User: The target is bacterial holo-[acyl-carrier-protein] synthase: MIHGIGTDIVKISRIERSLQRTEGFAEKIFVSGEIEYCASKAYPAQHFAANFAMKEAFIKAFGISSAPGMRFHDFALRHYDDGRPFIELGGATKKLFDEKKLKTAHVSISHDTDYAVAFVVIEC

The starting nanobody, numbered sequentially along its chain, is: QVQLQESGGGLVQAGGSLRLSCAASGHTSSIAIVGWFRQAPGKEREFVGAILLALDRTSYADSVKDRFTISRDNAKNTVYLEMNNLKPEDTAVYYCAAATENYAPGSFESDYAYWGQGTQVTVSS

A model of the two together, with the target as the first chain:
Amino acid sequence: MIHGIGTDIVKISRIERSLQRTEGFAEKIFVSGEIEYCASKAYPAQHFAANFAMKEAFIKAFGISSAPGMRFHDFALRHYDDGRPFIELGGATKKLFDEKKLKTAHVSISHDTDYAVAFVVIEC
Amino acid sequence: QVQLQESGGGLVQAGGSLRLSCAASGHTSSIAIVGWFRQAPGKEREFVGAILLALDRTSYADSVKDRFTISRDNAKNTVYLEMNNLKPEDTAVYYCAAATENYAPGSFESDYAYWGQGTQVTVSS
């Protein structure tokens, strides 16, 4: 059964500007594993934008009126060895997820030169 | 050590527009999110919208979506709430609030540590 669906589209240039202009931006939004992954890519801003799009899509799928105390650091985009993405939950967000008896948050990512998009489905 | 001050409230006719300002002072570099809340007479304070300052990423309550816009001044510690097509049910005291953590989406009062005193908005029919 589906608890919720969320999608988000992120303009890559906005992420790139924030990475360049805002001291500590990456650390404020992303966990160290996400930063290491994105920084390893030929075009890091593209992957940072995809990670941010995932975070926004997850919030929408979870429901903004149901997430007191949810922080951006509570959930991270990770990758299996074959490159497929998955969402790792922690902190207050993991507790809320479990309290609501939710099963799995599925994610799909796509991007081109200008935009990154994420699609999240939370099953229950 | 963040202080917030709202301004720009007043009386406006239904269908009209108003812009509220939230000026921040003190340790403003620590602010991650600015939120707007409102409290109508006899009602609980409710979420209106928020902005993640690092990205100018906005979110809104369904009741004000497409009518209200949050923005900020490039050079200033000021966040704006532009309210268009105002309705009598928008009558409330409007509060701005600040959080130092990057809450997502920041739609709960409990996410915010610093609050302004509020500014009255009255929409006449």

Expert: Every structure and outcome here is computed, and none is measured.

User: What happens with aspartate in place of the nanobody's Arg57 (CDR2) and tryptophan in place of Phe108 (CDR3)? Arg57 salt-bridges target Asp8 and lies against Phe52 and Glu56, near Lys60. Phe108 covers the target's Ser65 to Pro68.

Expert: This variant is predicted to bind more weakly, so the starting design remains the incumbent. Asp57 pairs with target Arg14 but sits near the like-charged Glu56, while Trp108 keeps only Ser65 and Pro68. Binder Leu52 also loses target Phe52. Repulsion and poorer packing may both contribute.

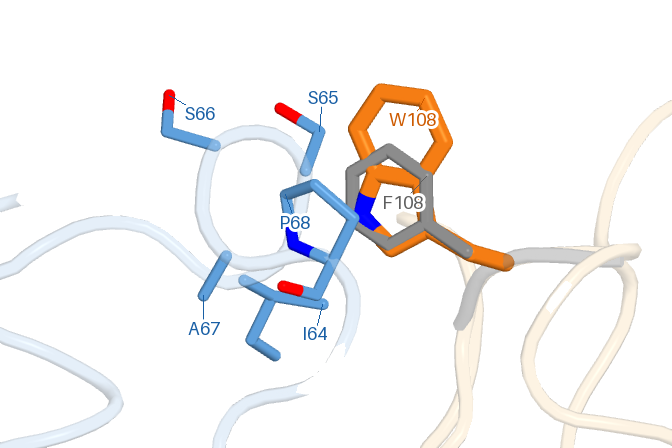
Tryptophan in place of Phe108 beside target Ile64 to Pro68, with the old side chain gray, the new one orange and the target blue. Dashes in these pictures mark polar contacts in a single prediction; the text counts only contacts that most of the models share.

User: And asparagine in place of both Phe108 and CDR3's Tyr103, which grazes target Arg71 and Phe72?

Expert: It comes out far behind in the prediction, with no reliable placement. Losing two aromatic rings plausibly removes useful packing.

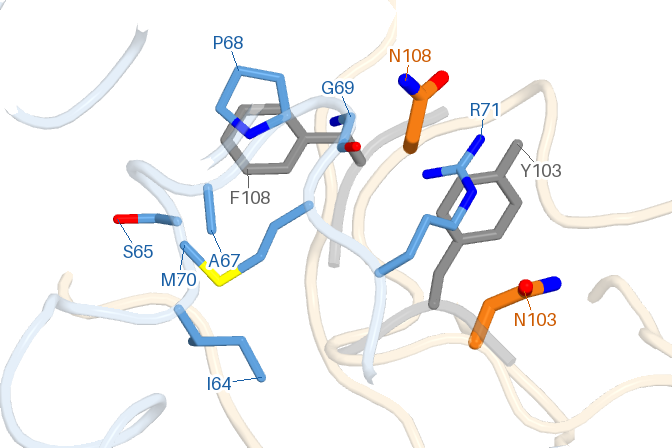
Asparagines at 103 and 108 near target Ala67 to Arg71.

User: What about arginine in place of Tyr103, with alanine in place of Leu55? That CDR2 leucine nestles against target Ile15, Phe25 and Phe52, and its backbone hydrogen-bonds to Arg14.

Expert: Predicted affinity is much lower, and the binding geometry is uncertain. Alanine may underfill that hydrophobic patch, and arginine may repel target Arg71.

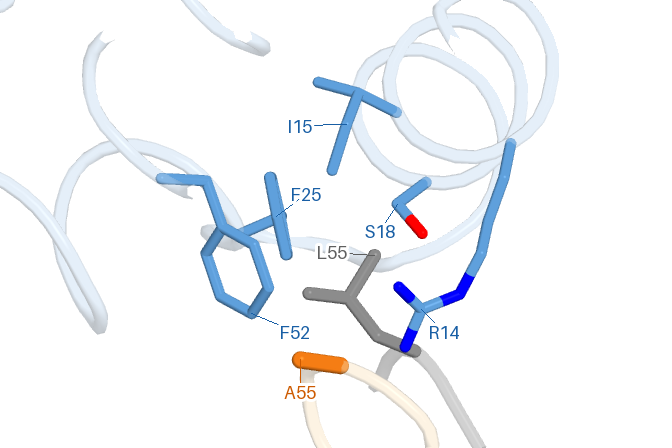
Alanine in place of Leu55 near target Ile15, Phe25 and Phe52.

User: Suppose arginine in place of Tyr103 comes with glycine in place of CDR3's Pro105, which rests on target Ile59 and Ile64.

Expert: That is far inferior by the score and has no dependable pose. Glycine could loosen the loop, though the arginine alone might be responsible.

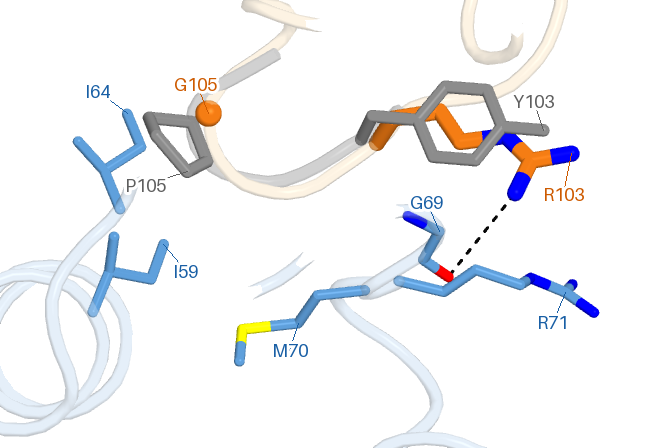
Arginine at 103 and glycine at 105 near target Ile59, Ile64 and Arg71.

User: How about serine in place of Asp56 (CDR2) and leucine in place of Ala104 (CDR3)? Asp56 brushes target Arg14, while Ala104 lightly meets Ile59 and Met70 to Phe72.

Expert: Weaker binding is predicted, without a clear docking position. Leucine may be too bulky there.

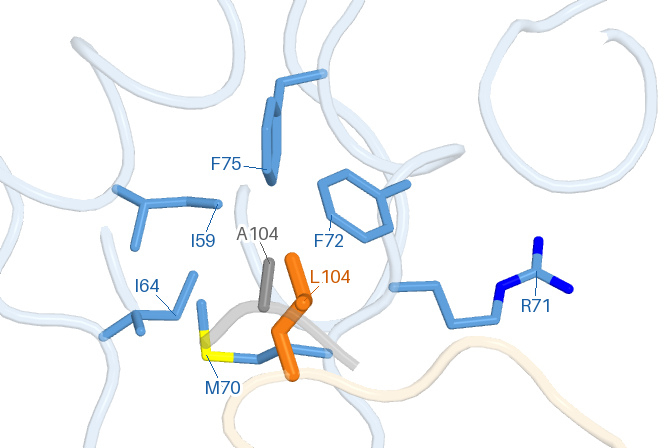
Leucine in place of Ala104 near target Ile59, Met70, Phe72 and Phe75.

User: And glutamate in place of Ala104, with tryptophan in place of Pro105, the neighbour of the target's two isoleucines?

Expert: The pair comes out behind in the prediction, its placement unresolved. A charge in Ala104's largely nonpolar surroundings could be costly.

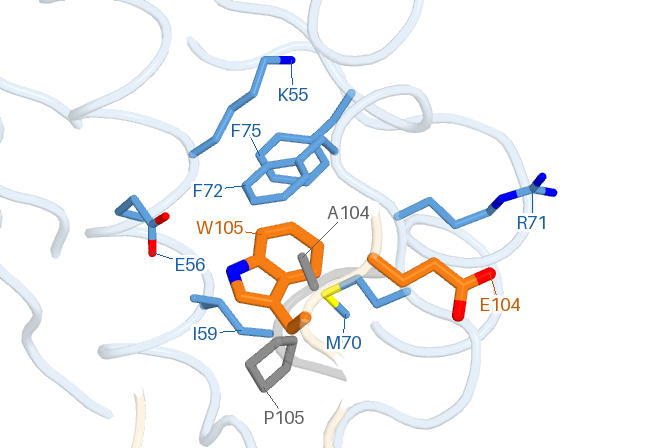
Glutamate at 104 and tryptophan at 105 near target Ile59, Met70 and Phe72.

User: What of leucine in place of Tyr103, plus glycine in place of Ser110, a CDR3 residue just reaching target Pro68?

Expert: Predicted affinity is lower. No trustworthy pose emerges, so contacts cannot explain why.

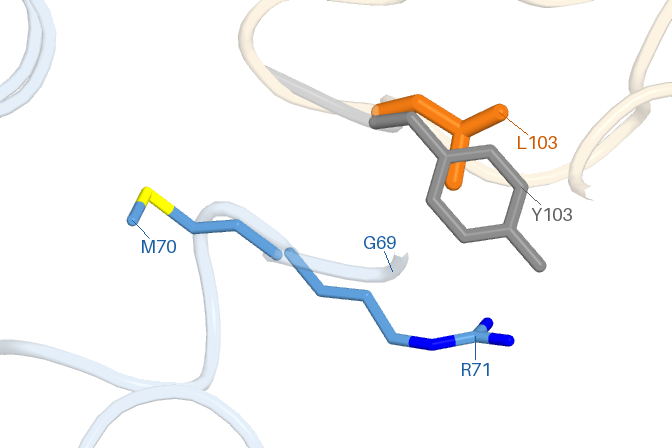
Leucine in place of Tyr103 beside target Gly69, Met70 and Arg71.

User: Consider glycine in place of Leu52 and serine in place of Arg57. This CDR2 leucine contacts target Phe52 and Phe72, and the arginine pairs with Asp8.

Expert: The variant is predicted to bind far more weakly and cannot be placed with confidence. It presumably forfeits both hydrophobic packing and a salt bridge.

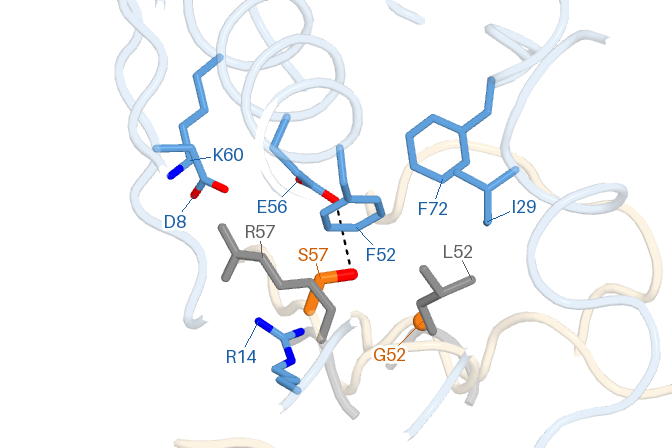
Glycine at 52 and serine at 57 near target Asp8, Phe52 and Phe72.

User: What about asparagine in place of Tyr103, with serine in place of CDR3's Asp111, which hydrogen-bonds to the backbone of target Gly69?

Expert: By the score it is much inferior, and its pose is doubtful. Both mutations may loosen the hold on that target loop.

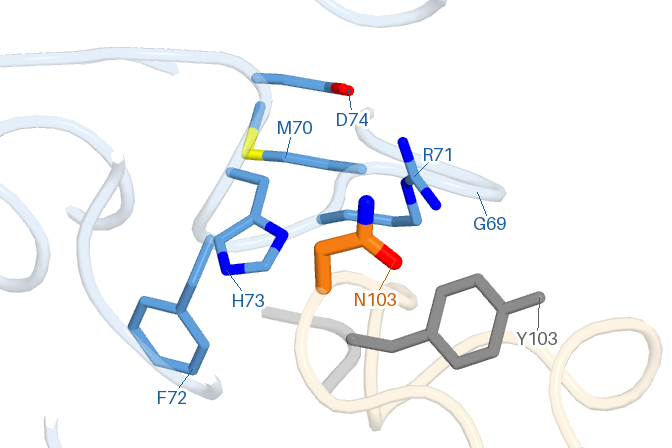
Asparagine in place of Tyr103 near target Gly69 to Asp74, laid onto the earlier design's pose.

User: And tryptophan in place of Pro105, with arginine in place of Gly106? The proline contacts target Ile59 and Ile64, while the CDR3 glycine has no steady partner.

Expert: This variant is predicted to bind far more tightly and becomes the incumbent. Trp105 keeps both isoleucines and adds target Gly63 and Met70, while Arg106 salt-bridges target Glu56. Binder Asp111 gains target Pro68, although binder Ser107 loses its hydrogen bond to the target's Ile64 backbone. The new charge pair and broader packing could each help.

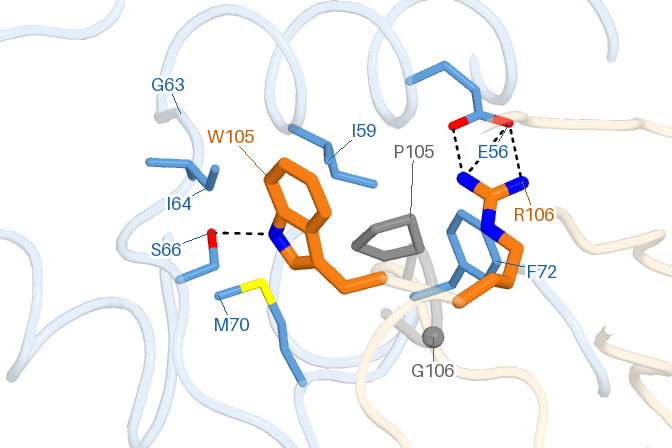
Tryptophan at 105 and arginine at 106 near target Glu56, Ile59, Ile64 and Met70.

User: What about serine in place of that Trp105, with glycine in place of Asp56, still at the edge of target Arg14?

Expert: It comes out ahead in the prediction, and both mutations carry forward. Gly56 stays marginal, Ser105 only skims target Ile59 and Met70, and binder Ala104 gains target Phe75. The tryptophan thus looks dispensable, suggesting that Arg106 drove the earlier gain. The contacts do not fully explain this one.

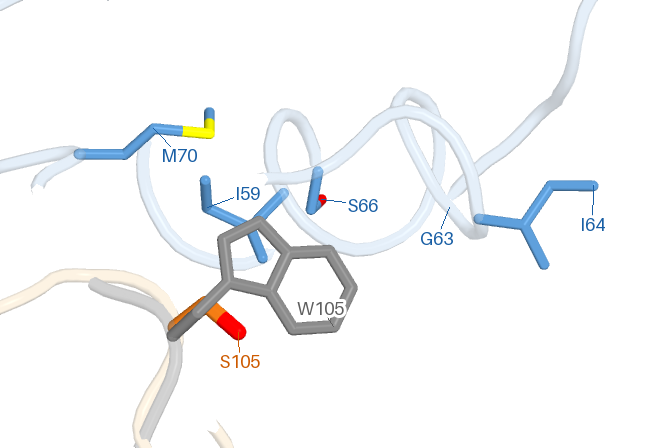
Serine in place of Trp105 near target Ile59, Ile64 and Met70.

User: How about valine in place of Ala54 (CDR2) and tryptophan in place of Glu101 (CDR3)? Ala54 touches target Phe25 and hydrogen-bonds through its backbone to Ser18. Glu101 now salt-bridges target Arg71.

Expert: Predicted affinity falls steeply, with no convincing pose. Crowding at 54 or the missing charge pair could be responsible.

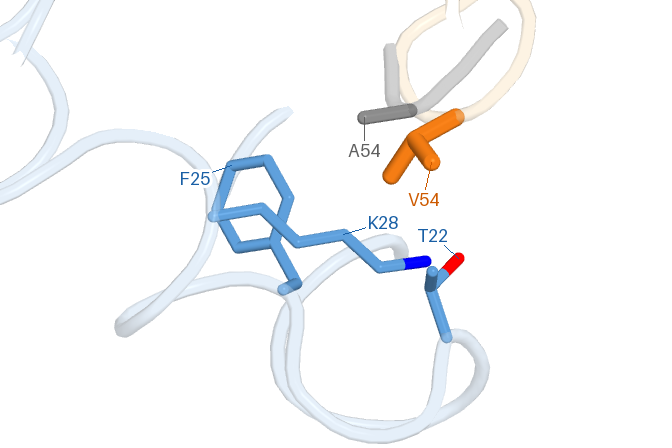
Valine in place of Ala54 near target Thr22, Phe25 and Lys28, laid onto the earlier design's pose.

User: And aspartate in place of Asn102, with phenylalanine in place of Tyr103? In CDR3, Asn102 meets target Ile29 and shares a backbone hydrogen bond with Phe72. Tyr103 now lies against target Gly69 and Arg71.

Expert: Despite their modest chemistry, these mutations come out far behind in the prediction, leaving the placement unclear. A charge beside target Ile29 or the lost hydroxyl might matter.

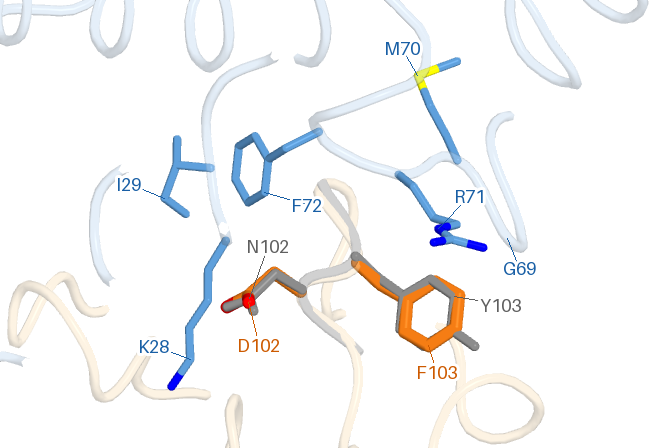
Aspartate at 102 and phenylalanine at 103 near target Ile29, Arg71 and Phe72.

User: Take valine in place of Ala104 and serine in place of Asp111. Ala104 fits against target Ile59, Phe72 and Phe75, bonding backbone to backbone with Met70. Asp111 holds target Pro68 and Gly69.

Expert: Much weaker binding is predicted. Val104 keeps its contacts and adds target Arg71, and binder Ser105 gains packing with target Ile59 and a hydrogen bond to the Ile64 backbone. Ser111, however, only brushes target Gly69. Its lost hydrogen bond and packing may outweigh those additions, though valine could also strain the fit.

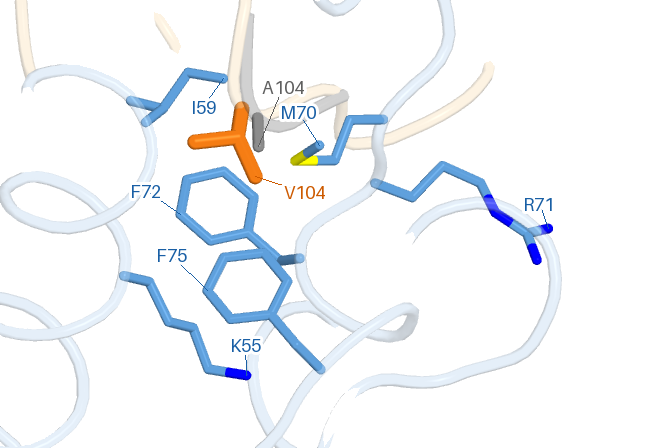
Valine in place of Ala104 near target Ile59, Arg71, Phe72 and Phe75.

User: What about serine in place of Arg106, the partner of target Glu56, and glutamate in place of Ser110, at the fringe of Pro68?

Expert: The variant is far inferior by the score and lacks a credible pose. Removing the salt bridge is the likeliest cause.

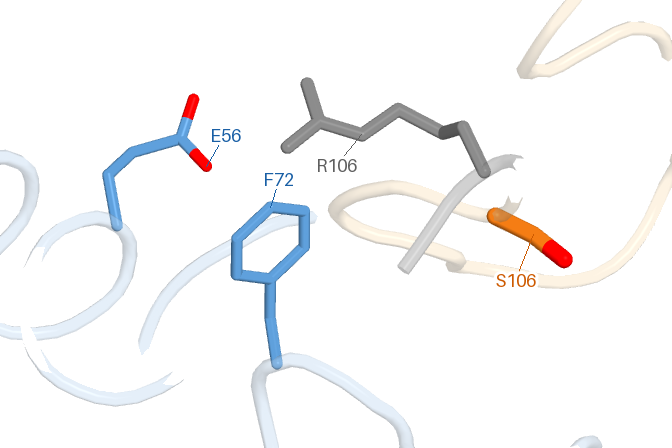
Serine in place of Arg106 near target Glu56 and Phe72, laid onto the earlier design's pose.

User: And serine in place of both Tyr103 and Ala104, which lie along the target's Gly69 to Phe72?

Expert: Predicted affinity is far lower, and the geometry is unsettled. Small polar side chains probably replace that packing poorly.

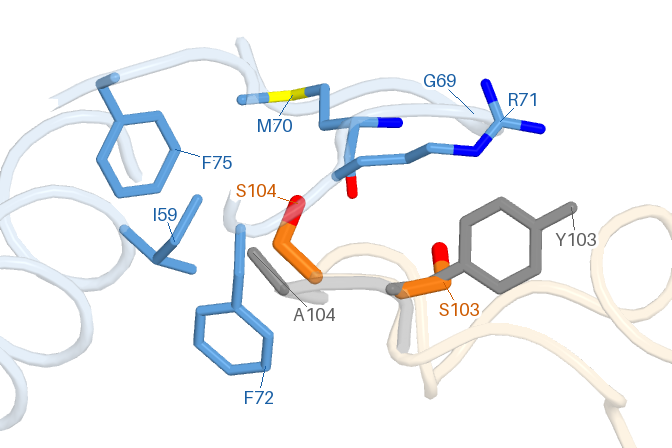
Serines at 103 and 104 near target Ile59, Arg71 and Phe72, laid onto the earlier design's pose.

User: What about tyrosine in place of Asn102, beside target Ile29 and Phe72, with glutamate in place of Ser110, near Pro68?

Expert: This is superior by the score and becomes the incumbent. Tyr102 keeps target Ile29 and the backbone bond with Phe72 while adding Lys28. Glu110 now presses against target Pro68. Either added contact may help, and tolerance of Glu110 supports blaming Ser106 for the earlier loss.

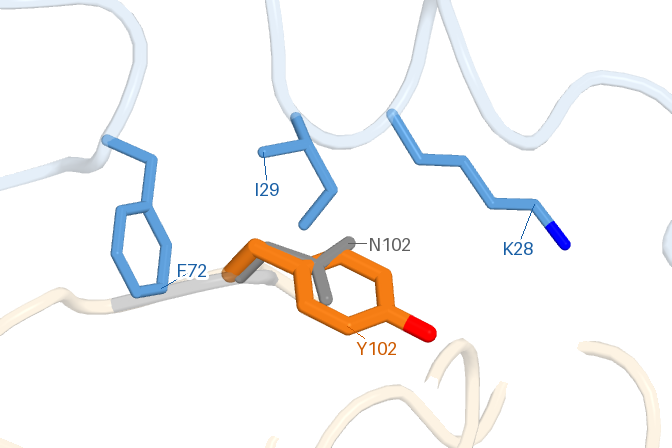
Tyrosine in place of Asn102 near target Lys28, Ile29 and Phe72.

User: Which design is best overall?

Expert: This incumbent, carrying Gly56, Tyr102, Ser105, Arg106 and Glu110, is predicted to bind far more tightly than the start, with a confidently modelled interface: QVQLQESGGGLVQAGGSLRLSCAASGHTSSIAIVGWFRQAPGKEREFVGAILLALGRTSYADSVKDRFTISRDNAKNTVYLEMNNLKPEDTAVYYCAAATEYYASRSFEEDYAYWGQGTQVTVSS

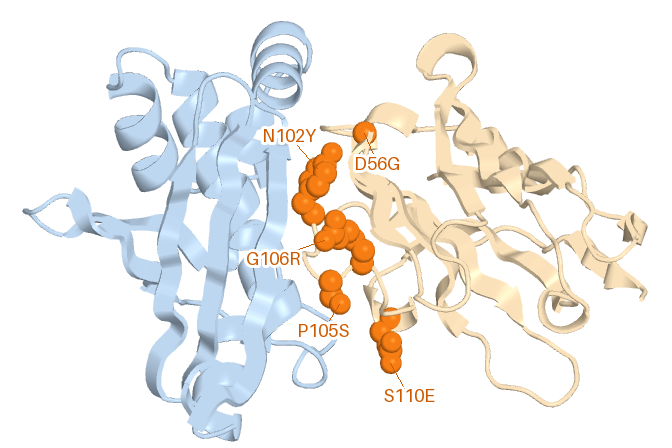
The final complex, target pale blue and binder pale orange, with side chains that differ from the start as orange spheres.

User: What does this target want from a binder?

Expert: The predictions favor hydrophobic packing supported by matched charges, although paired mutations leave individual roles inferred. In CDR2, Leu52, Ala54 and Leu55 cover the target's Ile15, Phe25, Phe52 and Phe72. Binder Arg57 pairs with target Asp8 and Glu56, Arg106 also with Glu56, and Glu101 with target Arg71.

In CDR3, the predictions favor tyrosines at 102 and 103, against target Lys28 and Ile29 and target Gly69 and Arg71 respectively. Position 104 suits a small nonpolar alanine, its backbone bonded to target Met70. Binder Phe108, Glu110 and Asp111 surround target Pro68, with Asp111 bonding to the Gly69 backbone. Position 105 needs no bulk.

The predictions argue against removing those salt bridges, trimming the leucines, enlarging Ala104 or making it polar, and replacing Tyr103, Phe108 or Asp111.